Substitutions in a minibinder against enamine/imine deaminase

The target was enamine/imine deaminase.

Target sequence: MAITLVNPSGLPEIGAYRQVSVATGSKLVFIAGQVAWDAEGTTVGAGDLAAQVEQCYVNVGTALGAVGGTFEDVAKLTVYVVDWTPEKMPQFMEGVTRAAARLGTTPVAPGTLVGVAALDIPDHLVEVEATAVLDS

Starting binder sequence: MSEEEREERKKRFVEIAKEIIDRYEDLAEEDENARNLIKDLLSFLEHYGRQYGIDSDEYKDLLRRAKKFKN

Structure prediction before any mutation:
């Protein structure tokens, strides 16, 4: 039980994520930003934001698994989306929902989403960066 | 942002939201993940629509369809 999630009074209650996470544990885990690629480095879901979001979240799950964690151990997410506009939010939500089905848990850690001009290559539309805490 | 760009984004938002509700509406009757997606989308539809003044018949229809899953 490394993570306690809090929605304080005075901030809106958002279903998609929690406002605060309180993490306790002996290991800090920093996961490189994940872009929408497979193990061979080939883009997954070209031109498809929801598919790329799904793959980025699955890739974060893969990184967590390698160190004995799951998305329940994530304290913070940061999402970078190329040319973000609010009307893309439903596609983002769909991608996260599809990832949650594959991961077996709903990613609800506090999140930051910001628009960027570009990522590492033009085919990549989204990048997801995670920090987690493990008990030991 | 120009008035023309603003109107295009409103239309695109409604189009995208419709595609997702069409795809998940039936599944949401029995799948918790799909239901949660529509509930979260409803919250965003209300916020975005109110903030940007969306009142088309299609938008109102999407609200009605999504609200079936609120309870």
């Amino acid at each position: 039980m490394a993570i306690t999630l809090v929605n304080p009074s005075g901030l809106p209650e958002i279903g998609a994520y929690r406002q605060v996470s309180v993490a306790t544990g002996s290991k800090l885990v920093f996961i490189a930003g994940q872009v929408a690629w497979d193990a061979e480095g080939t883009t997954v879901g070209a031109g498809d934001l929801a598919a790329q979001v799904e793959q980025c979240y699955v890739n974060v799950g893969t990184a967590l698994g390698a160190v004995g964690g799951t998305f329940e151990d994530v304290a913070k997410l940061t999402v970078y989306v190329v040319d973000w506009t609010p009307e893309k939010m439903p596609q983002f939500m769909e991608g996260v929902t599809r990832a949650a089905a594959r991961l077996g848990t709903t990613p609800v850690a506090p999140g930051t989403l910001v628009g960027v001009a570009a990522l590492d290559i033009p085919d990549h539309l989204v990048e997801v960066e995670a920090t987690a805490v493990l008990d030991s | 942002m120009s008035e023309e760009e603003r109107e295009e984004r409103k239309k695109r938002f409604v189009e995208i939201a419709k595609e997702i509700i069409d795809r998940y509406e039936d599944l949401a009757e029995e799948d918790e993940n799909a239901r949660n997606l529509i509930k979260d989308l409803l919250s965003f539809l209300e916020h975005y629509g109110r903030q940007y003044g969306i009142d088309s018949d299609e938008y109102k229809d999407l609200l009605r369809r999504a609200k079936k899953f609120k309870n």

Nothing was measured in the laboratory, and all structures and effects on binding are computational predictions.

Design 1 introduced p.Phe13Ile into helix 1 of the starting binder and was expected to leave affinity about the same. Phe13 had rested against target Glu87 and Pro90, whereas isoleucine reached only Glu87. Binder Leu41 and Phe44 gained contact with target Met93 and Pro90, respectively, while binder Arg9 lost its packing against Glu87. The starting sequence remained the template, the best design so far.

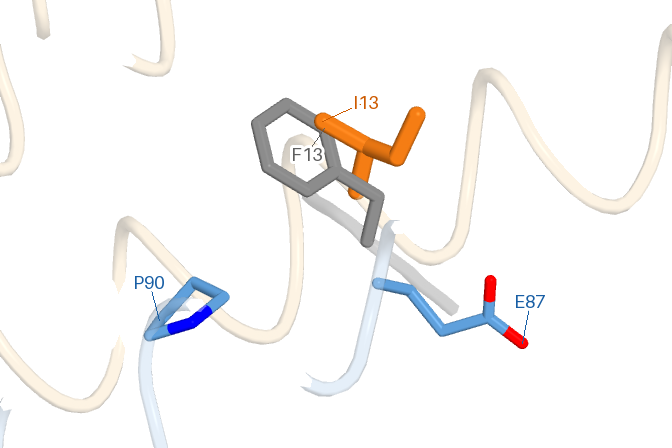
The p.Phe13Ile site, with the old side chain in gray, the new one in orange and target Glu87 and Pro90 in blue. Only one of the repeated predictions is pictured each time, with dashes for its possible hydrogen bonds; a bond that most other predictions lack is treated as absent in the text.

Design 2 carried p.Ile20Val in helix 1 and was expected to enhance affinity, so it became the template. Valine kept the contact with target Pro90 but lost that with Glu94, and binder Leu41 settled against target Met93. The shorter side chain may have let the neighboring surfaces fit together better.

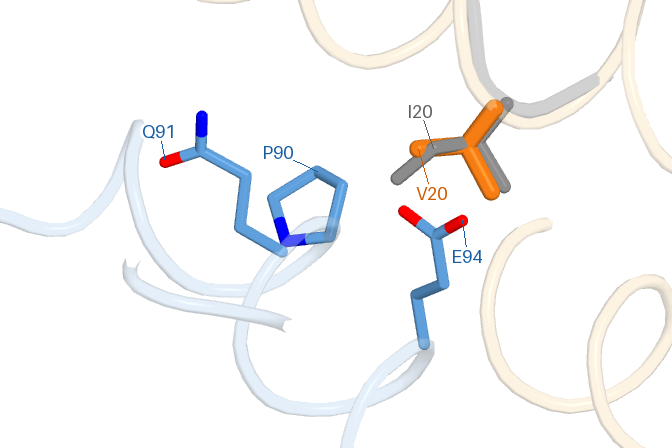
Binder p.Ile20Val beside target Pro90, Gln91 and Glu94.

In design 3, p.Arg12Lys in helix 1 made no appreciable difference to predicted affinity. Lysine lay against target Glu87, which arginine had only grazed, but both offered a positive charge near this acidic residue. The template was retained.

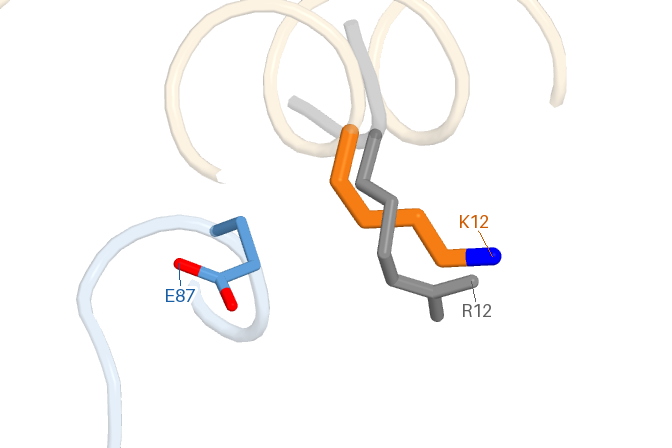
Binder p.Arg12Lys and target Glu87.

Design 4, with p.Ala34Leu in helix 2, was expected to be neutral and was not carried forward. Alanine and leucine each made only marginal contact with target Thr97, so the added bulk apparently contributed little to the interface.

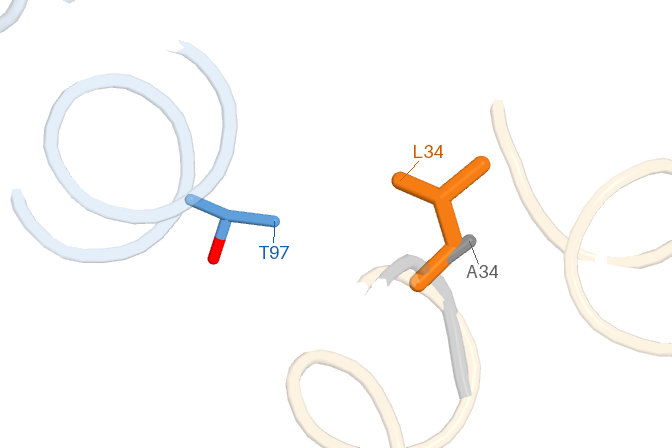
Binder p.Ala34Leu near target Thr97.

The helix 1 substitution p.Tyr24Gln, in design 5, was expected to reduce affinity and was discarded. Glutamine preserved the hydrogen bond to target Glu94 but not tyrosine's packing against it, and binder Leu41 lost contact with target Met93. This suggested that the aromatic ring mattered beyond carrying a hydrogen-bonding group.

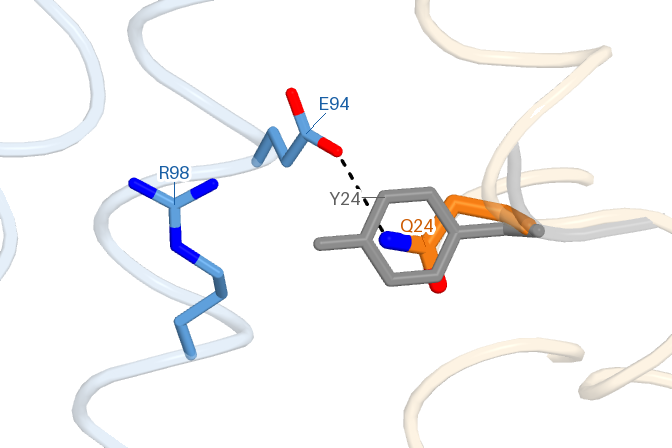
Binder p.Tyr24Gln with target Glu94 and Arg98.

Design 6 combined p.Arg23Asn in helix 1 with p.Leu37Ile and p.Asp40Asn in helix 2, and was expected to reduce affinity greatly. In the template, which was kept, Arg23 formed a salt bridge with target Glu94, Leu37 lay across target Met93, Glu94 and Thr97, and Asp40 touched Met93. The variant could not be placed reliably on the target, so its contacts were unknown. Loss of the salt bridge or a poor fit of the β-branched isoleucine was plausible, but neither was isolated.

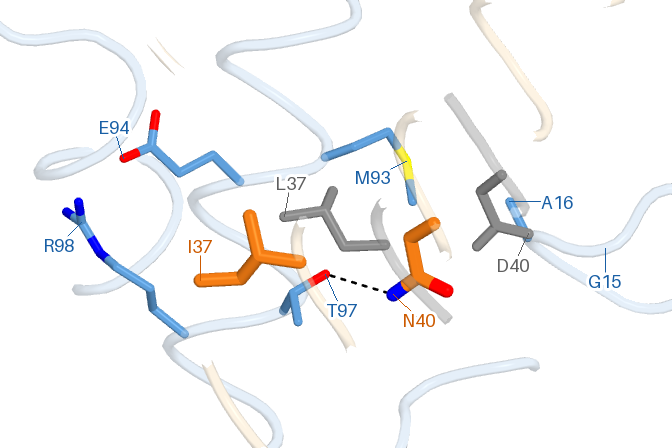
Binder p.Leu37Ile and p.Asp40Asn with target residues including Ala16, Met93, Glu94 and Thr97.

Design 7 made the helix 1 substitution p.Ile16Ser, which was expected to enhance affinity and was adopted. Isoleucine had contacted target Glu87, Pro90 and Gln91. Serine stayed against Pro90 and formed a hydrogen bond to the Glu87 backbone. A small hydroxyl-bearing side chain thus seemed to suit this stretch of target helix better than a branched hydrocarbon, which cannot bond to an exposed backbone group.

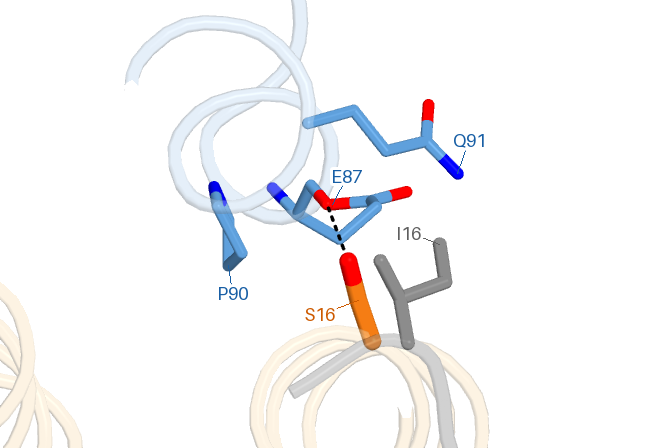
Binder p.Ile16Ser beside target Glu87, Pro90 and Gln91.

In design 8, p.Ser16Val and p.Val20Lys, both in helix 1, were expected to reduce affinity sharply and were not kept. Val16 touched target Pro90 and Gln91 but could not make the backbone hydrogen bond. Lys20 reached target Pro90, Gln91 and Glu94, forming a salt bridge with the last, while binder Arg23 came close to the similarly charged target Arg98. The lost bond and this repulsion may have outweighed the new ion pair.

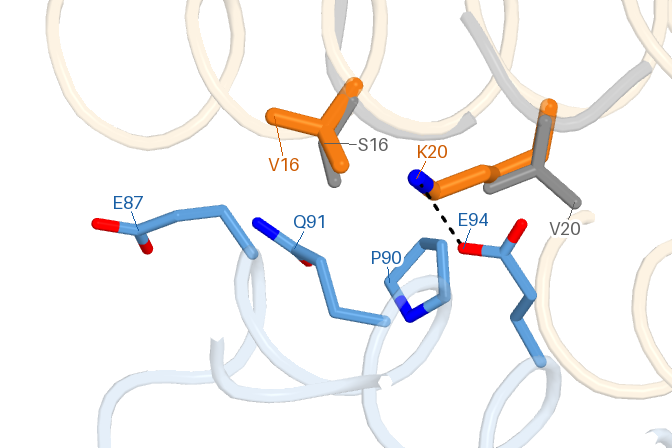
Binder p.Val20Lys and p.Ser16Val with target Glu87, Pro90, Gln91 and Glu94.

Design 9 placed p.Arg9Pro, p.Glu19Arg and p.Val20Leu in helix 1. A large reduction in affinity was expected, and the template stood. Contacts at these sites explained little: positions 9 and 19 still only brushed target Glu87 and Gln91, respectively, and leucine met target Pro90 and Glu94 as valine did in the template. Binder Arg23 again approached target Arg98. That repulsion, crowding at position 20 or disruption of the helix by proline could each have contributed.

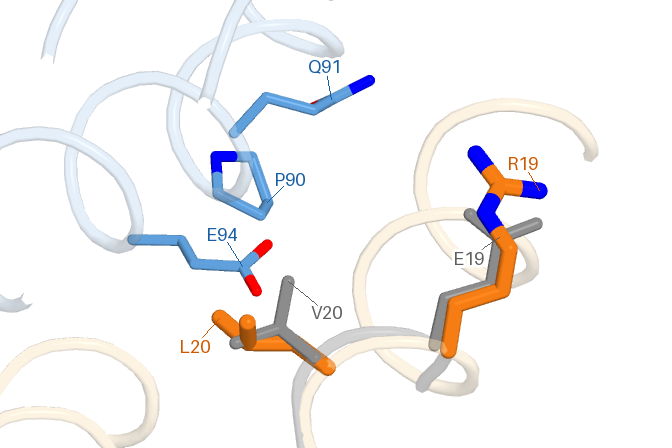
Binder p.Val20Leu and p.Glu19Arg near target Pro90, Gln91 and Glu94.

Design 10 joined p.Arg12Lys in helix 1 to p.Asp40Asn and p.Ser43Glu in helix 2. It was expected to enhance affinity and became the template. Position 12 remained against target Glu87. Asp40 had only skimmed target Gly15, Ala16 and Met93, whereas asparagine pressed against them and hydrogen-bonded to the Ala16 backbone. Ser43 had lacked a stable partner, but glutamate bonded to the Gly15 backbone. Engagement of this target loop probably explained the gain, since p.Arg12Lys alone had been neutral. The result also suggested that p.Asp40Asn had not by itself caused the loss in design 6.

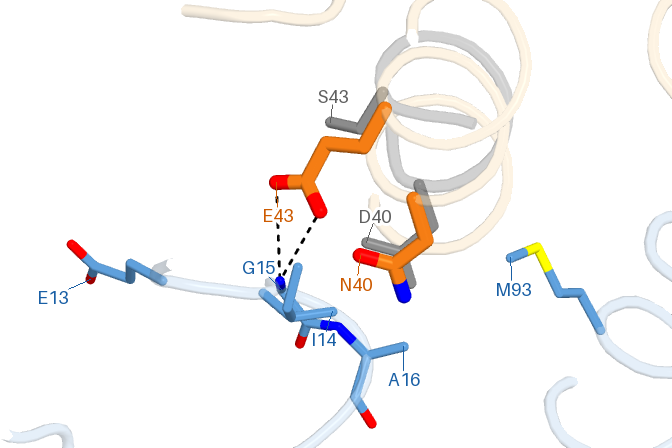
Binder p.Asp40Asn and p.Ser43Glu with target Glu13, Ile14, Gly15, Ala16 and Met93.

Design 11, comprising p.Arg9Met and p.Phe13Ile in helix 1 and p.His47Met in helix 2, was expected to enhance affinity, and all three substitutions were retained. Arg9 and Phe13 had made only glancing contacts in the template. Met9 now rested on target Pro86, and Ile13 on Pro86 and Glu87. Met47 lightly touched target Ile14, where histidine had made no lasting contact, although binder Phe44 withdrew from target Met93. Better nonpolar coverage of the Pro86 ring was a possible cause, but no single substitution could be credited.

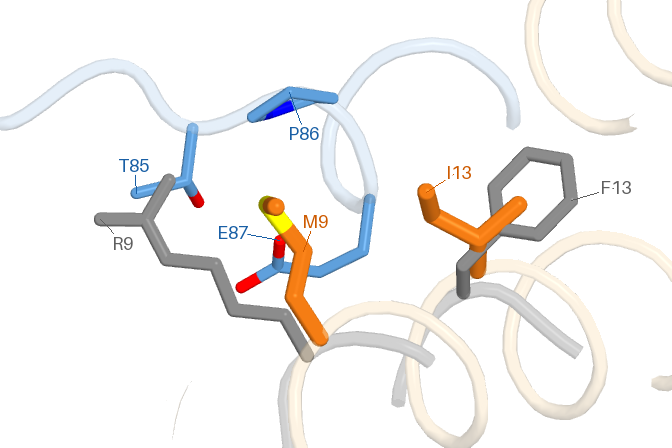
Binder p.Arg9Met and p.Phe13Ile beside target Thr85, Pro86 and Glu87.

Together, p.Asn33Leu and p.Tyr48Ala in helix 2 were expected to enhance affinity, making design 12 the template. Asn33 had hovered near target Thr97, Ala100, Ala101 and Thr106, whereas leucine settled on the two alanines, whose methyl groups suit an aliphatic partner. Ala48 gave up the tyrosine's contact with target Pro86, and binder Val20 gained contact with target Glu94. The new hydrophobic patch may have helped, but its effect was not separated from removal of the tyrosine.

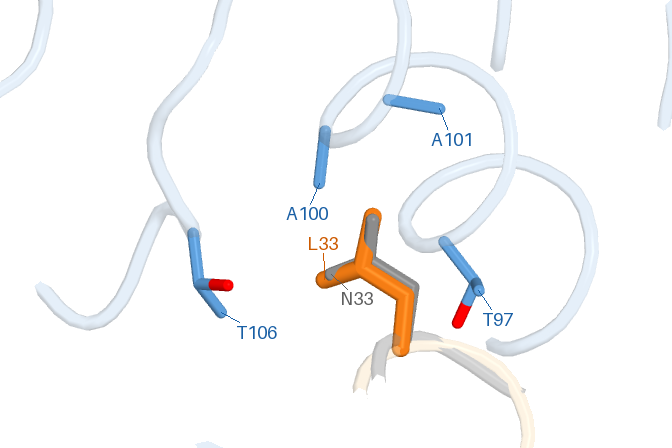
Binder p.Asn33Leu with target Thr97, Ala100, Ala101 and Thr106.

Design 13 introduced p.Ser16Tyr and p.Ala17Tyr in helix 1 and p.Asn40Trp in helix 2. It was expected to reduce affinity and was set aside. Tyr16 contacted target Glu87 and Gln91 without serine's backbone hydrogen bond, and Tyr17 leaned on target Pro90, which alanine had scarcely reached. Trp40 kept asparagine's contacts with target Ala16 and Met93, extended to Val96 and Thr106, and bonded to the Gly15 backbone. Other contacts formed nearby, but binder Val20 lost target Glu94 and binder Phe44 lost target Pro90. The large rings may have added surface at the expense of the central fit.

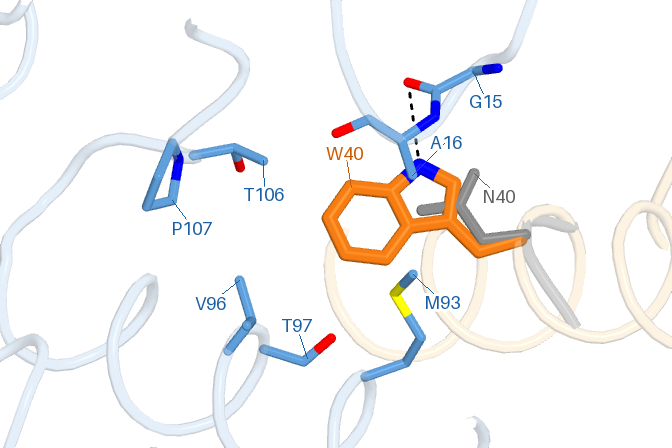
Binder p.Asn40Trp among target residues including Gly15, Ala16, Met93, Val96 and Thr106.

For design 14, with p.Met9Tyr and p.Lys12His in helix 1 and p.Glu43Val in helix 2, a large reduction in affinity was expected, and none was kept. Tyr9 still met target Pro86, and His12 added a hydrogen bond to target Glu87. Val43, however, lost the bond to the target Gly15 backbone, and binder Ile13 and Ser16 lost packing against Pro86 and Glu87, respectively. Release of the loop and a looser fit of helix 1 were both possible causes.

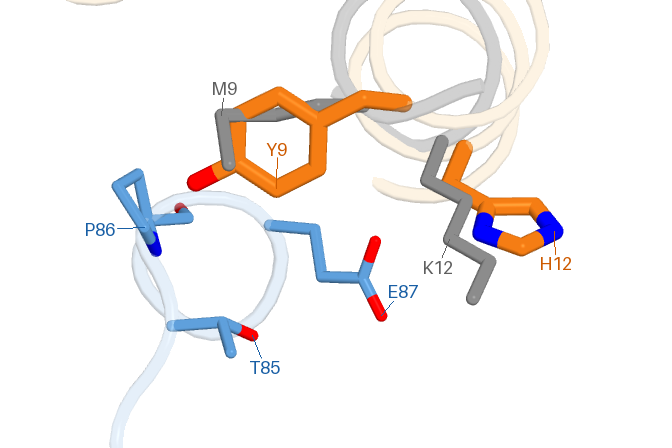
Binder p.Met9Tyr and p.Lys12His near target Thr85, Pro86 and Glu87.

Design 15 carried p.Tyr52Trp in helix 2 and was expected to bind about as well as the template, which was retained. Either aromatic side chain lay against target Pro86, and the larger indole found no additional partner.

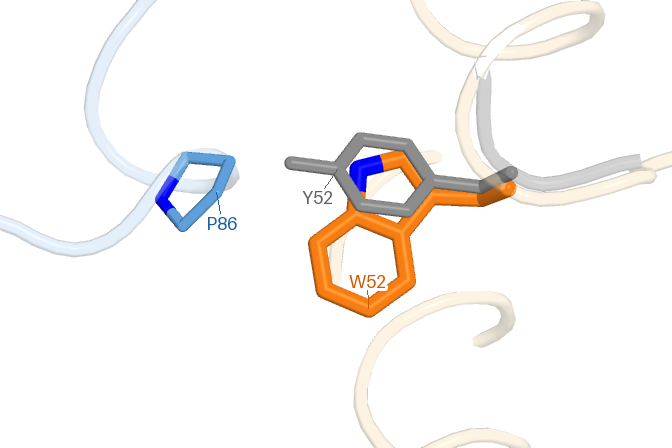
Binder p.Tyr52Trp and target Pro86.

In design 16, the helix 1 reversion p.Lys12Arg left predicted affinity essentially unchanged and was not adopted. Arginine kept the contact with target Glu87 and added a salt bridge. As in design 3, the two basic residues appeared interchangeable, perhaps because surface ion pairs gain little over interaction with water.

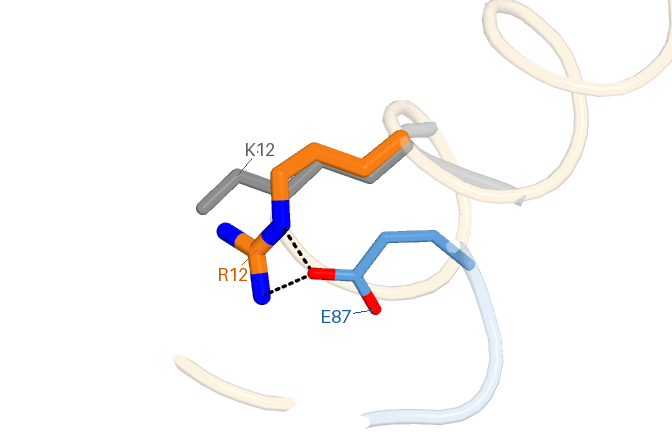
Binder p.Lys12Arg beside target Glu87.

Design 17 paired p.Lys10Gln with p.Ala17Val in helix 1, and no clear change in affinity was expected, so the template stood. Neither residue at position 10 engaged the target consistently. Val17 sat more firmly on target Pro90 than alanine had, and binder Asn40 regained its bond to the target Ala16 backbone. These gains may have been offset as binder Ile13 and Val20 lost contact with target Pro86 and Glu94, respectively.

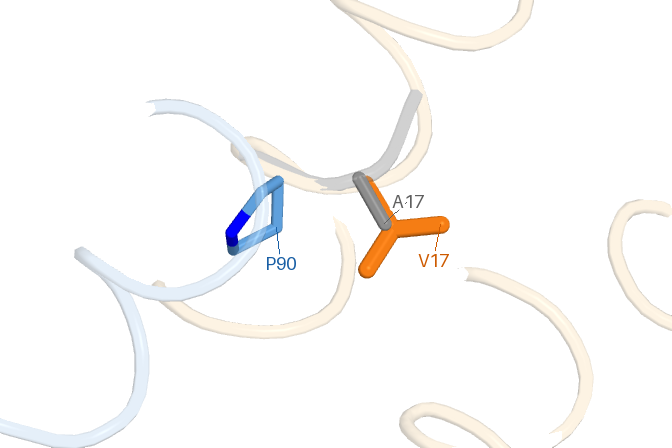
Binder p.Ala17Val near target Pro90.

Design 12 was the best overall, with a confidently modelled interface and a large expected enhancement of affinity over the starting binder. It carried p.Arg9Met, p.Arg12Lys, p.Phe13Ile, p.Ile16Ser, p.Ile20Val, p.Asn33Leu, p.Asp40Asn, p.Ser43Glu, p.His47Met and p.Tyr48Ala.

Final binder sequence: MSEEEREEMKKKIVESAKEVIDRYEDLAEEDELARNLIKNLLEFLEMAGRQYGIDSDEYKDLLRRAKKFKN

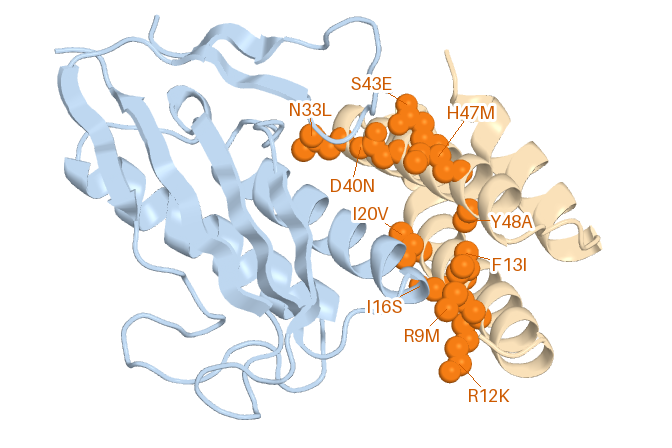
The final complex, with the target in pale blue, the binder in pale orange and side chains that differ from the start as orange spheres.

Overall, the predictions favored close nonpolar coverage of the target's helical face. Binder Met9, Ile13 and an aromatic residue at position 52 covered target Pro86. Binder Val20, Leu37, Leu41 and Phe44 spanned target Met89, Pro90, Met93, Glu94 and Thr97, while binder Leu33 reached target Ala100 and Ala101, and binder Met47 met target Ile14. The favored polar residues on the binder were a small hydrogen-bond donor, Ser16, for the target Glu87 backbone, lysine or arginine at position 12 beside it, Arg23 and the aromatic Tyr24 for target Glu94, and Asn40 and Glu43 for the target loop at Gly15 and Ala16. Support was most direct for Ser16, Val20 and Tyr24, whose effects were isolated.

The predictions disfavored larger side chains at binder positions 16 and 20 and loss of the ring at position 24. Less certainly, because substitutions came in groups, they argued against proline at position 9, removing the polar contacts of Arg23 or Glu43, and bringing binder Arg23 close to target Arg98. Added bulk or an extra salt bridge did not by itself ensure higher predicted affinity.